Q: The target is the MTTase N-terminal domain-containing protein from a Gemmatimonadota bacterium.

Target sequence: MRPDVMRDVAVVQYEFEAVGAPDGPHIALVTLGCDKNTVDSERILASSVGHGARVSSDVRRADVLIVNTCGFIQDAKEQSIETILDACDLKARGQLSAVVAVGCLVQRYKTELEHEIPEVDFLHGID

Starting nanobody, numbered sequentially along the chain: EVQLVESGGGLVQAGGSLRLSCVASGISDEKLMPAWYRQPPGNERDWVATILKKKPKYADSVKGRFTVSRDNAKNTLYLQMNSLEPEDTATYYCWDLINEIWGQGTLVTVSS

Folding the sequences together gives this model.
Amino acid sequence: MRPDVMRDVAVVQYEFEAVGAPDGPHIALVTLGCDKNTVDSERILASSVGHGARVSSDVRRADVLIVNTCGFIQDAKEQSIETILDACDLKARGQLSAVVAVGCLVQRYKTELEHEIPEVDFLHGID
Amino acid sequence: EVQLVESGGGLVQAGGSLRLSCVASGISDEKLMPAWYRQPPGNERDWVATILKKKPKYADSVKGRFTVSRDNAKNTLYLQMNSLEPEDTATYYCWDLINEIWGQGTLVTVSS
């Protein structure tokens, strides 16, 4: 059910083939929500590739998952939280080394997220 | 609309126990991510406890004394508070991050 909600409700900017270093650490980047998040995701992608990472939308093969969250649209907020929780489950199983959350949901509720989902390795707002 | 209503607060002697409830209403298909916070008199609101996927987390000040639990069938979050100390005196609030709402709070007073 959760993957269907992710696919059916929130705007994931795009699925894309991996870019960057073929042998670099694999970062999956998932973008949820609004046009501003699209721009921020492009910056994250460029910075990650510039530091030697391989970046894709394929969570299944990633070492690190970055979730670019949305705090404005109700369904995208729900999907952002579910994506983070699912990522933390993958980390607990040893399939991911790290979970990173960024974006406007994090900007607004960093303290609450730190307490309520402490399994997230890094929380950054947009500013 | 989603509403959170806390109950179970009151006056209790140090060493006593209380059980707080937070009932969520107005929810049909929405998910909840509720947590307990508290605001001691004259102080800022502090996080107390959260339960996600049956995994509880607690602030250091309440570990071993408080137990958070959830009844999904009733959309209710509970906080069992044991071995209460005067420093636990506060208004206790339920918070849901998904819907970005606070309850109105329930006052707990722990007397010496």

All structures and binding outcomes here are computed, not measured in an experiment.

What do A35P in the binder's CDR1 and I98L in CDR3 do together?

A: Predicted binding is weaker. In the starting design, Ala35 rests against the target's Glu116, and Ile98 against its Glu78 and Ile81. The variant has no reliable pose. Proline may strain the backbone, or leucine's different branching may fit poorly.

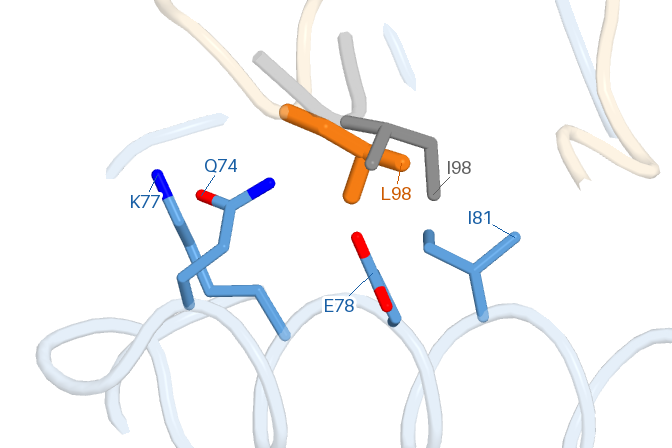
Close-up of I98L near target Gln74, Lys77, Glu78 and Ile81, with the old side chain gray, the new one orange and the target blue. The close-ups each come from a single predicted structure, whose polar contacts are dashed; only those that persist from model to model count as bonds in the text.

Q: What about E30K in CDR1 with N99R in CDR3?

A: Predicted affinity is lower. Binder Glu30 has no lasting target contact, while Asn99 hydrogen-bonds to the target's Gln74. Both become long, positive residues, and their placement is too uncertain to show which matters.

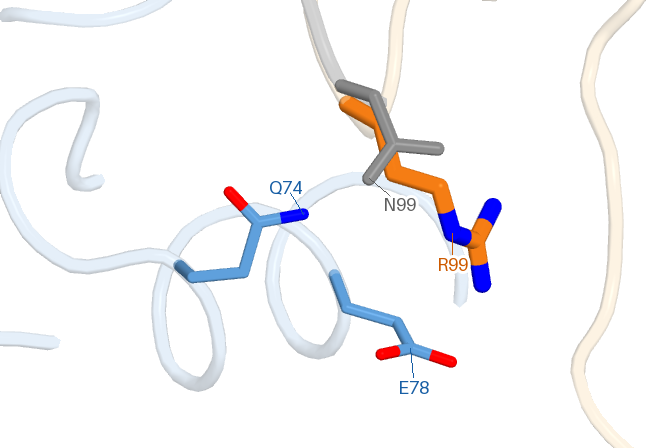
Close-up of N99R with target Gln74 and Glu78.

Q: And E30K alone?

A: Predicted binding is essentially unchanged, so the starting design remains the current lead. Neither glutamate nor lysine here engages the target steadily. That points to N99R as the likely problem in the previous pair.

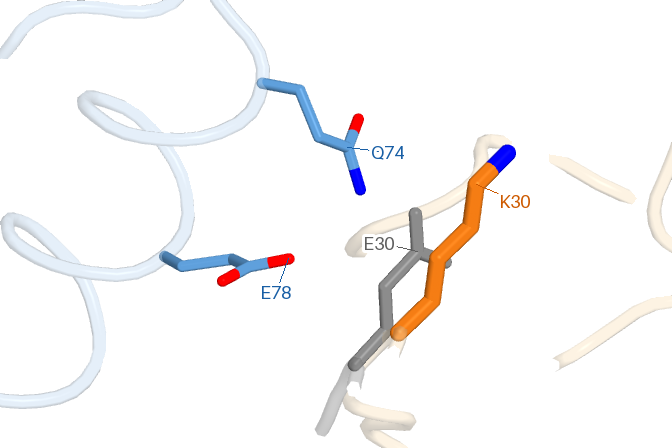
Close-up of E30K with target Gln74 and Glu78.

Q: How do T50I in CDR2 and W95F in CDR3 fare?

A: The modelled interaction gets much weaker, with no dependable pose. Binder Thr50 lies against the target's Glu116, and Trp95 hydrogen-bonds to that glutamate while touching Tyr109 and Glu112. Neither new side chain can donate a hydrogen bond, which may leave Glu116 short of polar partners.

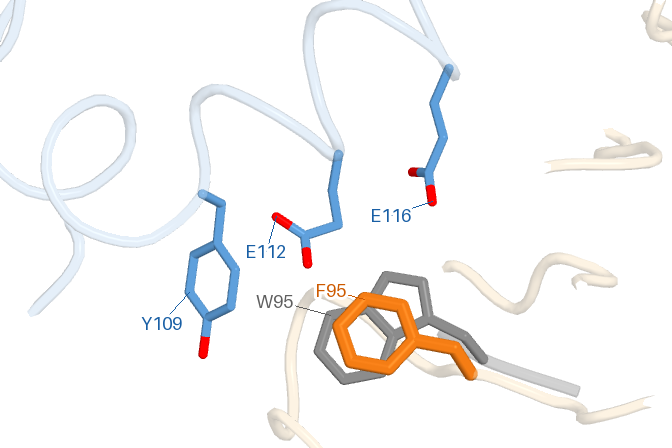
Close-up of W95F with target Tyr109, Glu112 and Glu116.

Q: What happens with D29Y in CDR1?

A: The variant is predicted to bind worse. Binder Asp29 has no regular partner on the target and the variant's pose is uncertain, so contacts do not explain this.

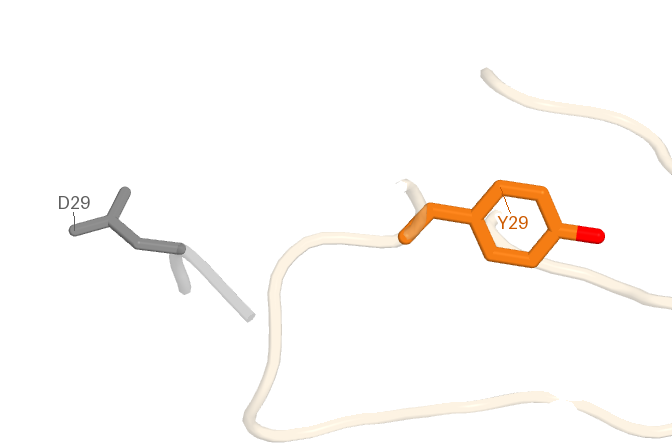
Close-up of D29Y laid onto the earlier design's pose, with no target residue close enough to draw.

Q: And K31I, in the same loop?

A: Predicted affinity stays about level, and the mutation is not kept. Binder Lys31's salt bridge to the target's Glu82 goes, and isoleucine finds no steady partner. Binder Leu32 gains contact with target Glu78, while Met33 and Leu97 each lose some packing. The bridge appears dispensable.

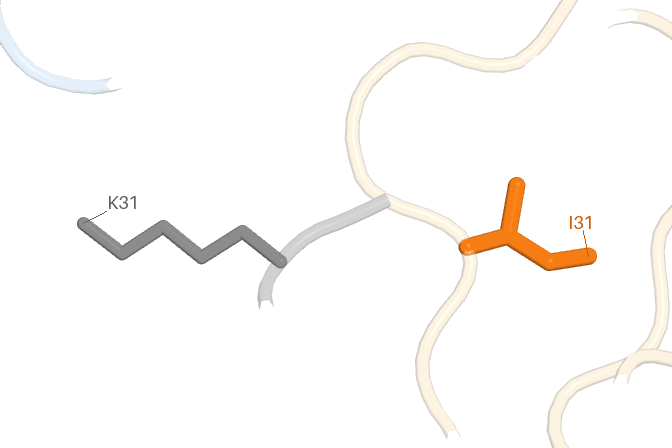
Close-up of K31I, with the old binder laid onto the new pose and no target residue close enough to draw.

Q: What does E100Y do in CDR3?

A: Predicted binding is reduced. Binder Glu100 forms salt bridges with the target's Lys77 and Arg108, and both hydrogen-bonds to and leans on its Tyr109. The variant cannot be placed with confidence, but a neutral ring probably suits this positive patch less well.

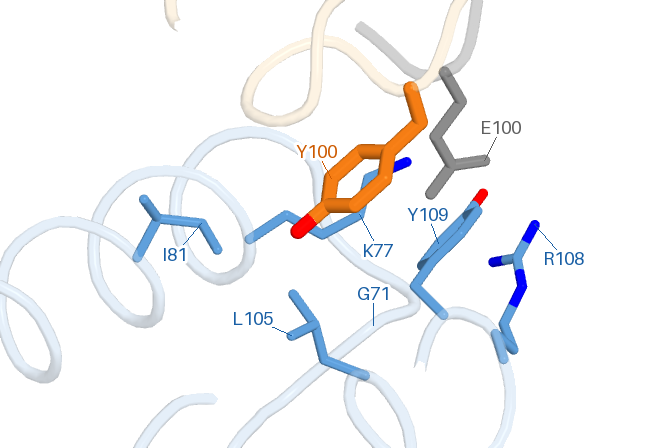
Close-up of E100Y with target residues including Lys77, Arg108 and Tyr109.

Q: How about K53R in CDR2?

A: Predicted binding is far stronger, and this variant becomes the current lead. Binder Lys53 forms a salt bridge with the target's Asp89. Arginine bridges Glu82, Asp86 and Asp89 and lies against Leu85. The charge is the same, but its longer reach and broad guanidinium group seem to fit this acidic helix face better.

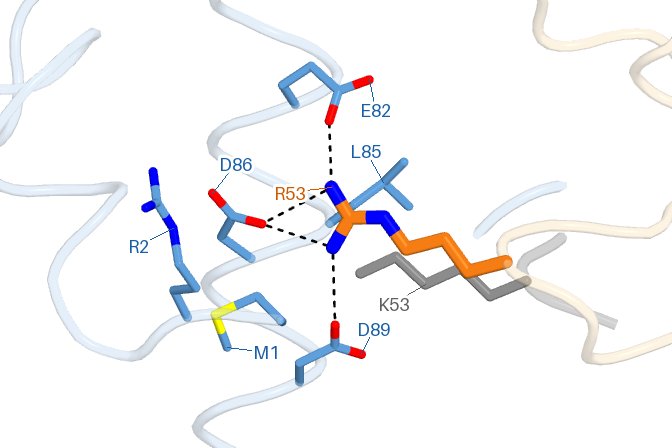
Close-up of K53R with target residues including Glu82, Leu85, Asp86 and Asp89.

Q: With Arg53 in place, what do L97F and N99D do in CDR3?

A: Predicted affinity is much lower, and no clear pose emerges. Binder Leu97 nestles among the target's Ile81, Tyr109 and Leu113, where phenylalanine may be too bulky. Aspartate puts a negative charge where Asn99 bonds to target Gln74. Either could be responsible.

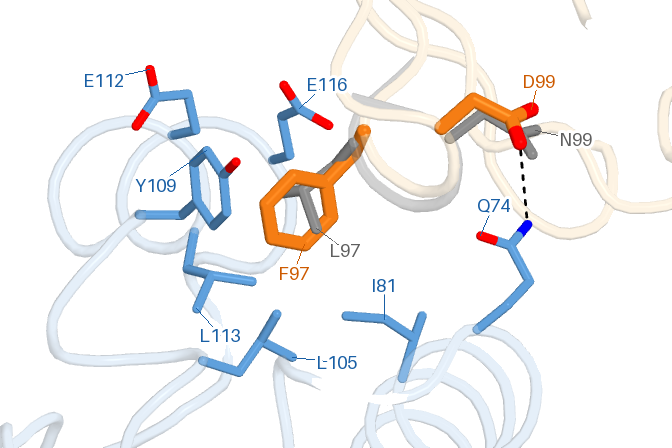
Close-up of L97F and N99D with target residues including Gln74, Ile81, Tyr109 and Leu113.

Q: What about D29Y together with E100D?

A: The modelled interaction gets weaker. Binder Tyr29, like the aspartate, makes no steady contact. Asp100 keeps the hydrogen bond and packing with the target's Tyr109 but loses the bridges to Lys77 and Arg108, plausibly because it is shorter. Binder Met33 and Ala35 also lose packing, although Leu97 gains a backbone hydrogen bond to target Lys77. D29Y alone reduces predicted binding, so E100D's share is unclear.

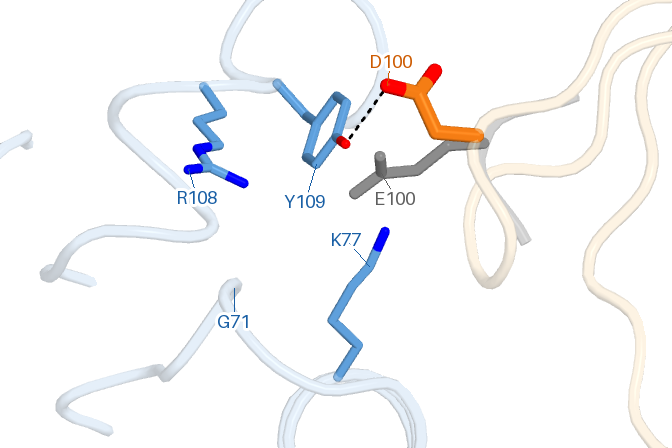
Close-up of E100D with target Gly71, Lys77, Arg108 and Tyr109.

Q: And K31I combined with T50N?

A: Predicted binding is improved, and both mutations join Arg53 in the current lead. Binder Lys31 only grazes the target's Glu78 at this stage, and Ile31 has no lasting contact. Asn50 keeps threonine's packing on target Glu116 and adds a hydrogen bond to its backbone. Binder Leu32 and Leu52 pick up target Glu78 and Ile117 respectively, while Met33 leaves Glu116. The new bond is a plausible cause, given K31I's earlier neutrality, but T50N is never tried alone.

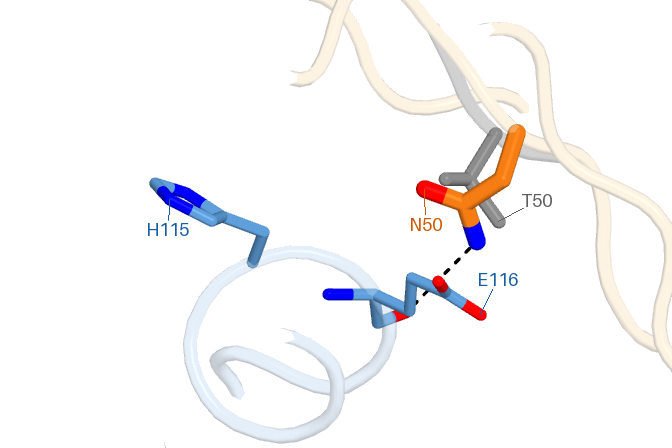
Close-up of T50N with target His115 and Glu116.

Q: What comes of W95V and I98S in CDR3?

A: This pair is predicted to bind far worse. Binder Trp95 touches the target's Tyr109 and hydrogen-bonds to Glu116. Ile98 covers target Glu78 and Ile81, with a backbone hydrogen bond to Lys77. The variant's pose is unresolved, but the smaller side chains remove nonpolar surface and tryptophan's donor, probably loosening the loop's fit.

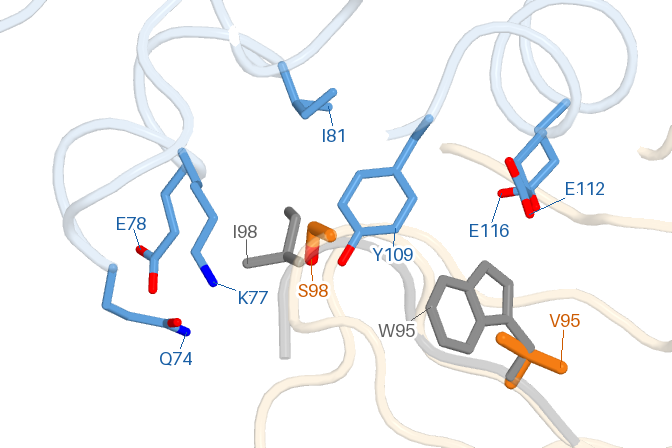
Close-up of W95V and I98S laid onto the earlier design's pose, with target residues including Glu78, Ile81, Tyr109 and Glu116.

Q: How does N50T with L97F fare?

A: Predicted binding is greatly reduced, with no trustworthy pose. The binder gives up the asparagine that bonds to the backbone of target Glu116, and the leucine against target Tyr109 and Leu113. Both variants carrying Phe97 fall sharply, which suggests crowding, though each has a second mutation.

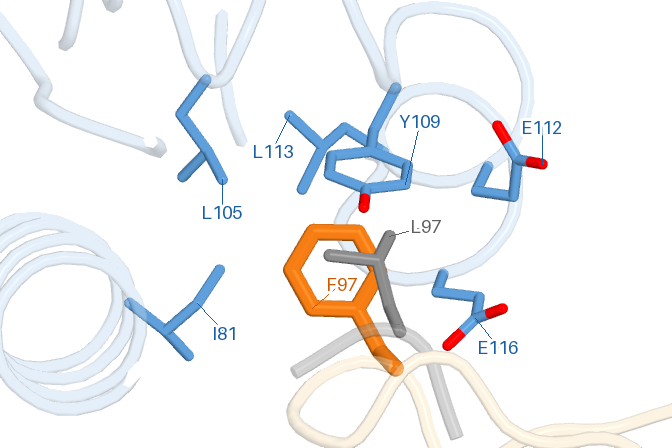
Close-up of L97F with target residues including Ile81, Tyr109, Leu113 and Glu116.

Q: What does I98R do?

A: Predicted affinity is lower. Binder Arg98 keeps the backbone hydrogen bond to the target's Lys77, adds one to Gln74 and forms a salt bridge with Glu78, but loses isoleucine's contact with Ile81. Binder Trp95 loses its bond to target Glu116, Met33 regains contact there, and Leu97 shifts from target Leu113 toward Ile81. The added polar contacts apparently do not make up for the altered nonpolar fit.

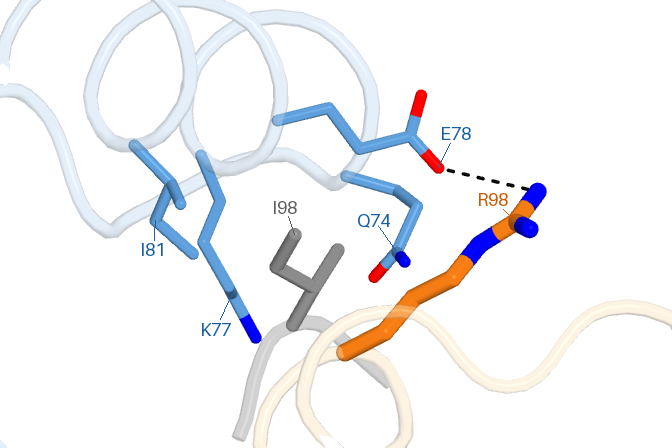
Close-up of I98R with target Gln74, Lys77, Glu78 and Ile81.

Q: And N99V?

A: The modelled interaction is about as strong as before, and the current lead stays. Valine only brushes the target's Gln74, where Asn99 makes a hydrogen bond. Binder Ile31 replaces Leu32 against target Glu78, adding a backbone hydrogen bond, and Trp95 loses its bond to target Glu116. Neither lost bond looks essential, so arginine's earlier trouble at position 99 more likely reflects size or charge.

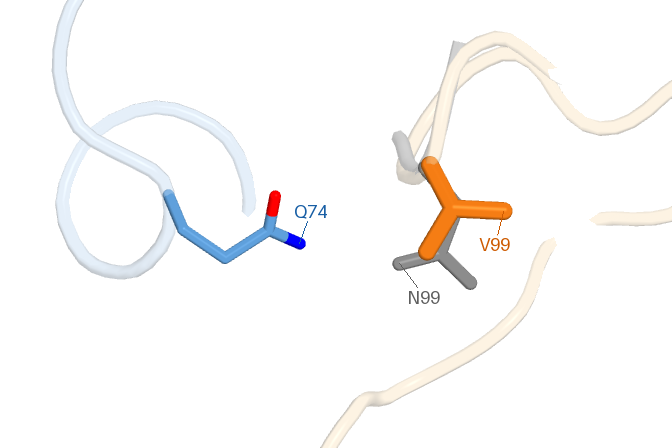
Close-up of N99V with target Gln74.

Q: What about R53L?

A: Predicted binding is much weaker, and the pose becomes uncertain. Leucine might still touch the target's Leu85, but it cannot replace binder Arg53's salt bridges to Glu82, Asp86 and Asp89. This site appears to favor a positive charge.

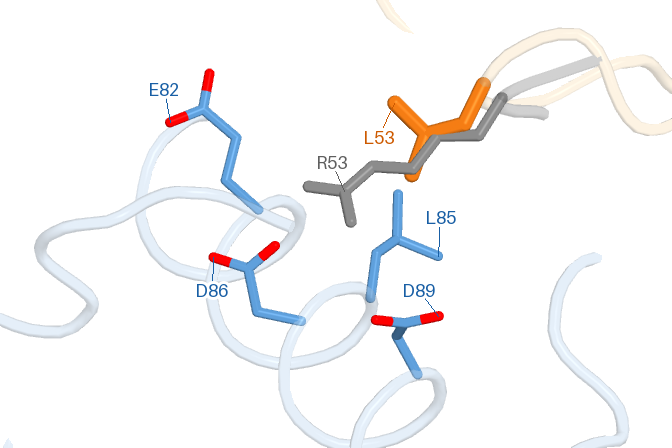
Close-up of R53L with target Glu82, Leu85, Asp86 and Asp89.

Q: Which design is best overall?

A: The one carrying K31I, T50N and K53R. It is predicted to bind far better than the starting design, and its interface is modelled with confidence.

Final sequence: EVQLVESGGGLVQAGGSLRLSCVASGISDEILMPAWYRQPPGNERDWVANILRKKPKYADSVKGRFTVSRDNAKNTLYLQMNSLEPEDTATYYCWDLINEIWGQGTLVTVSS

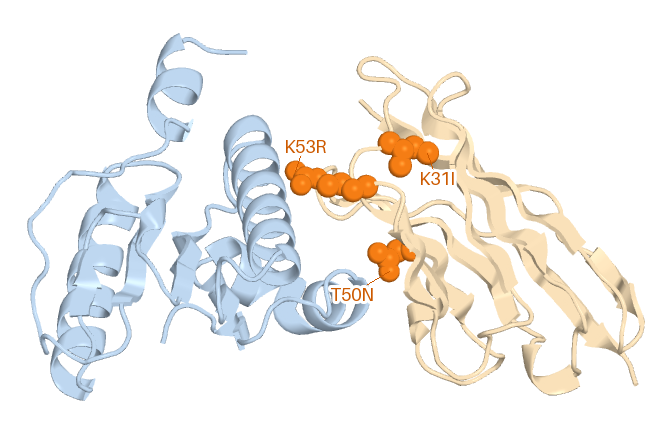
The whole final complex, with the target pale blue, the binder pale orange and the side chains that differ from the start as orange spheres.

Q: What does this target want from a binder?

A: The predictions most clearly favor arginine at binder position 53, facing the target's Glu82, Asp86 and Asp89. Binder Lys55 and Lys57 add salt bridges to target Asp89 and Glu119. The positive patch at target Lys77 and Arg108 seems to prefer a full-length glutamate at binder position 100.

Between these charged sites, the models favor a close nonpolar fit of binder Met33, Trp95, Leu97 and Ile98 over target Ile81, Tyr109, Leu113 and Ile117. They also place hydrogen-bond donors around target Glu116, from binder Tyr37, Asn50 and Trp95.

Binder positions 30, 31 and 99 tolerate some change. The predictions argue against tyrosine at 29 or 100, leucine at 53, and arginine at 98 and probably 99. Proline at 35, isoleucine at 50, smaller residues at 95, phenylalanine at 97, leucine or serine at 98 and aspartate at 99 or 100 also look unfavorable, though that evidence comes only from paired mutations.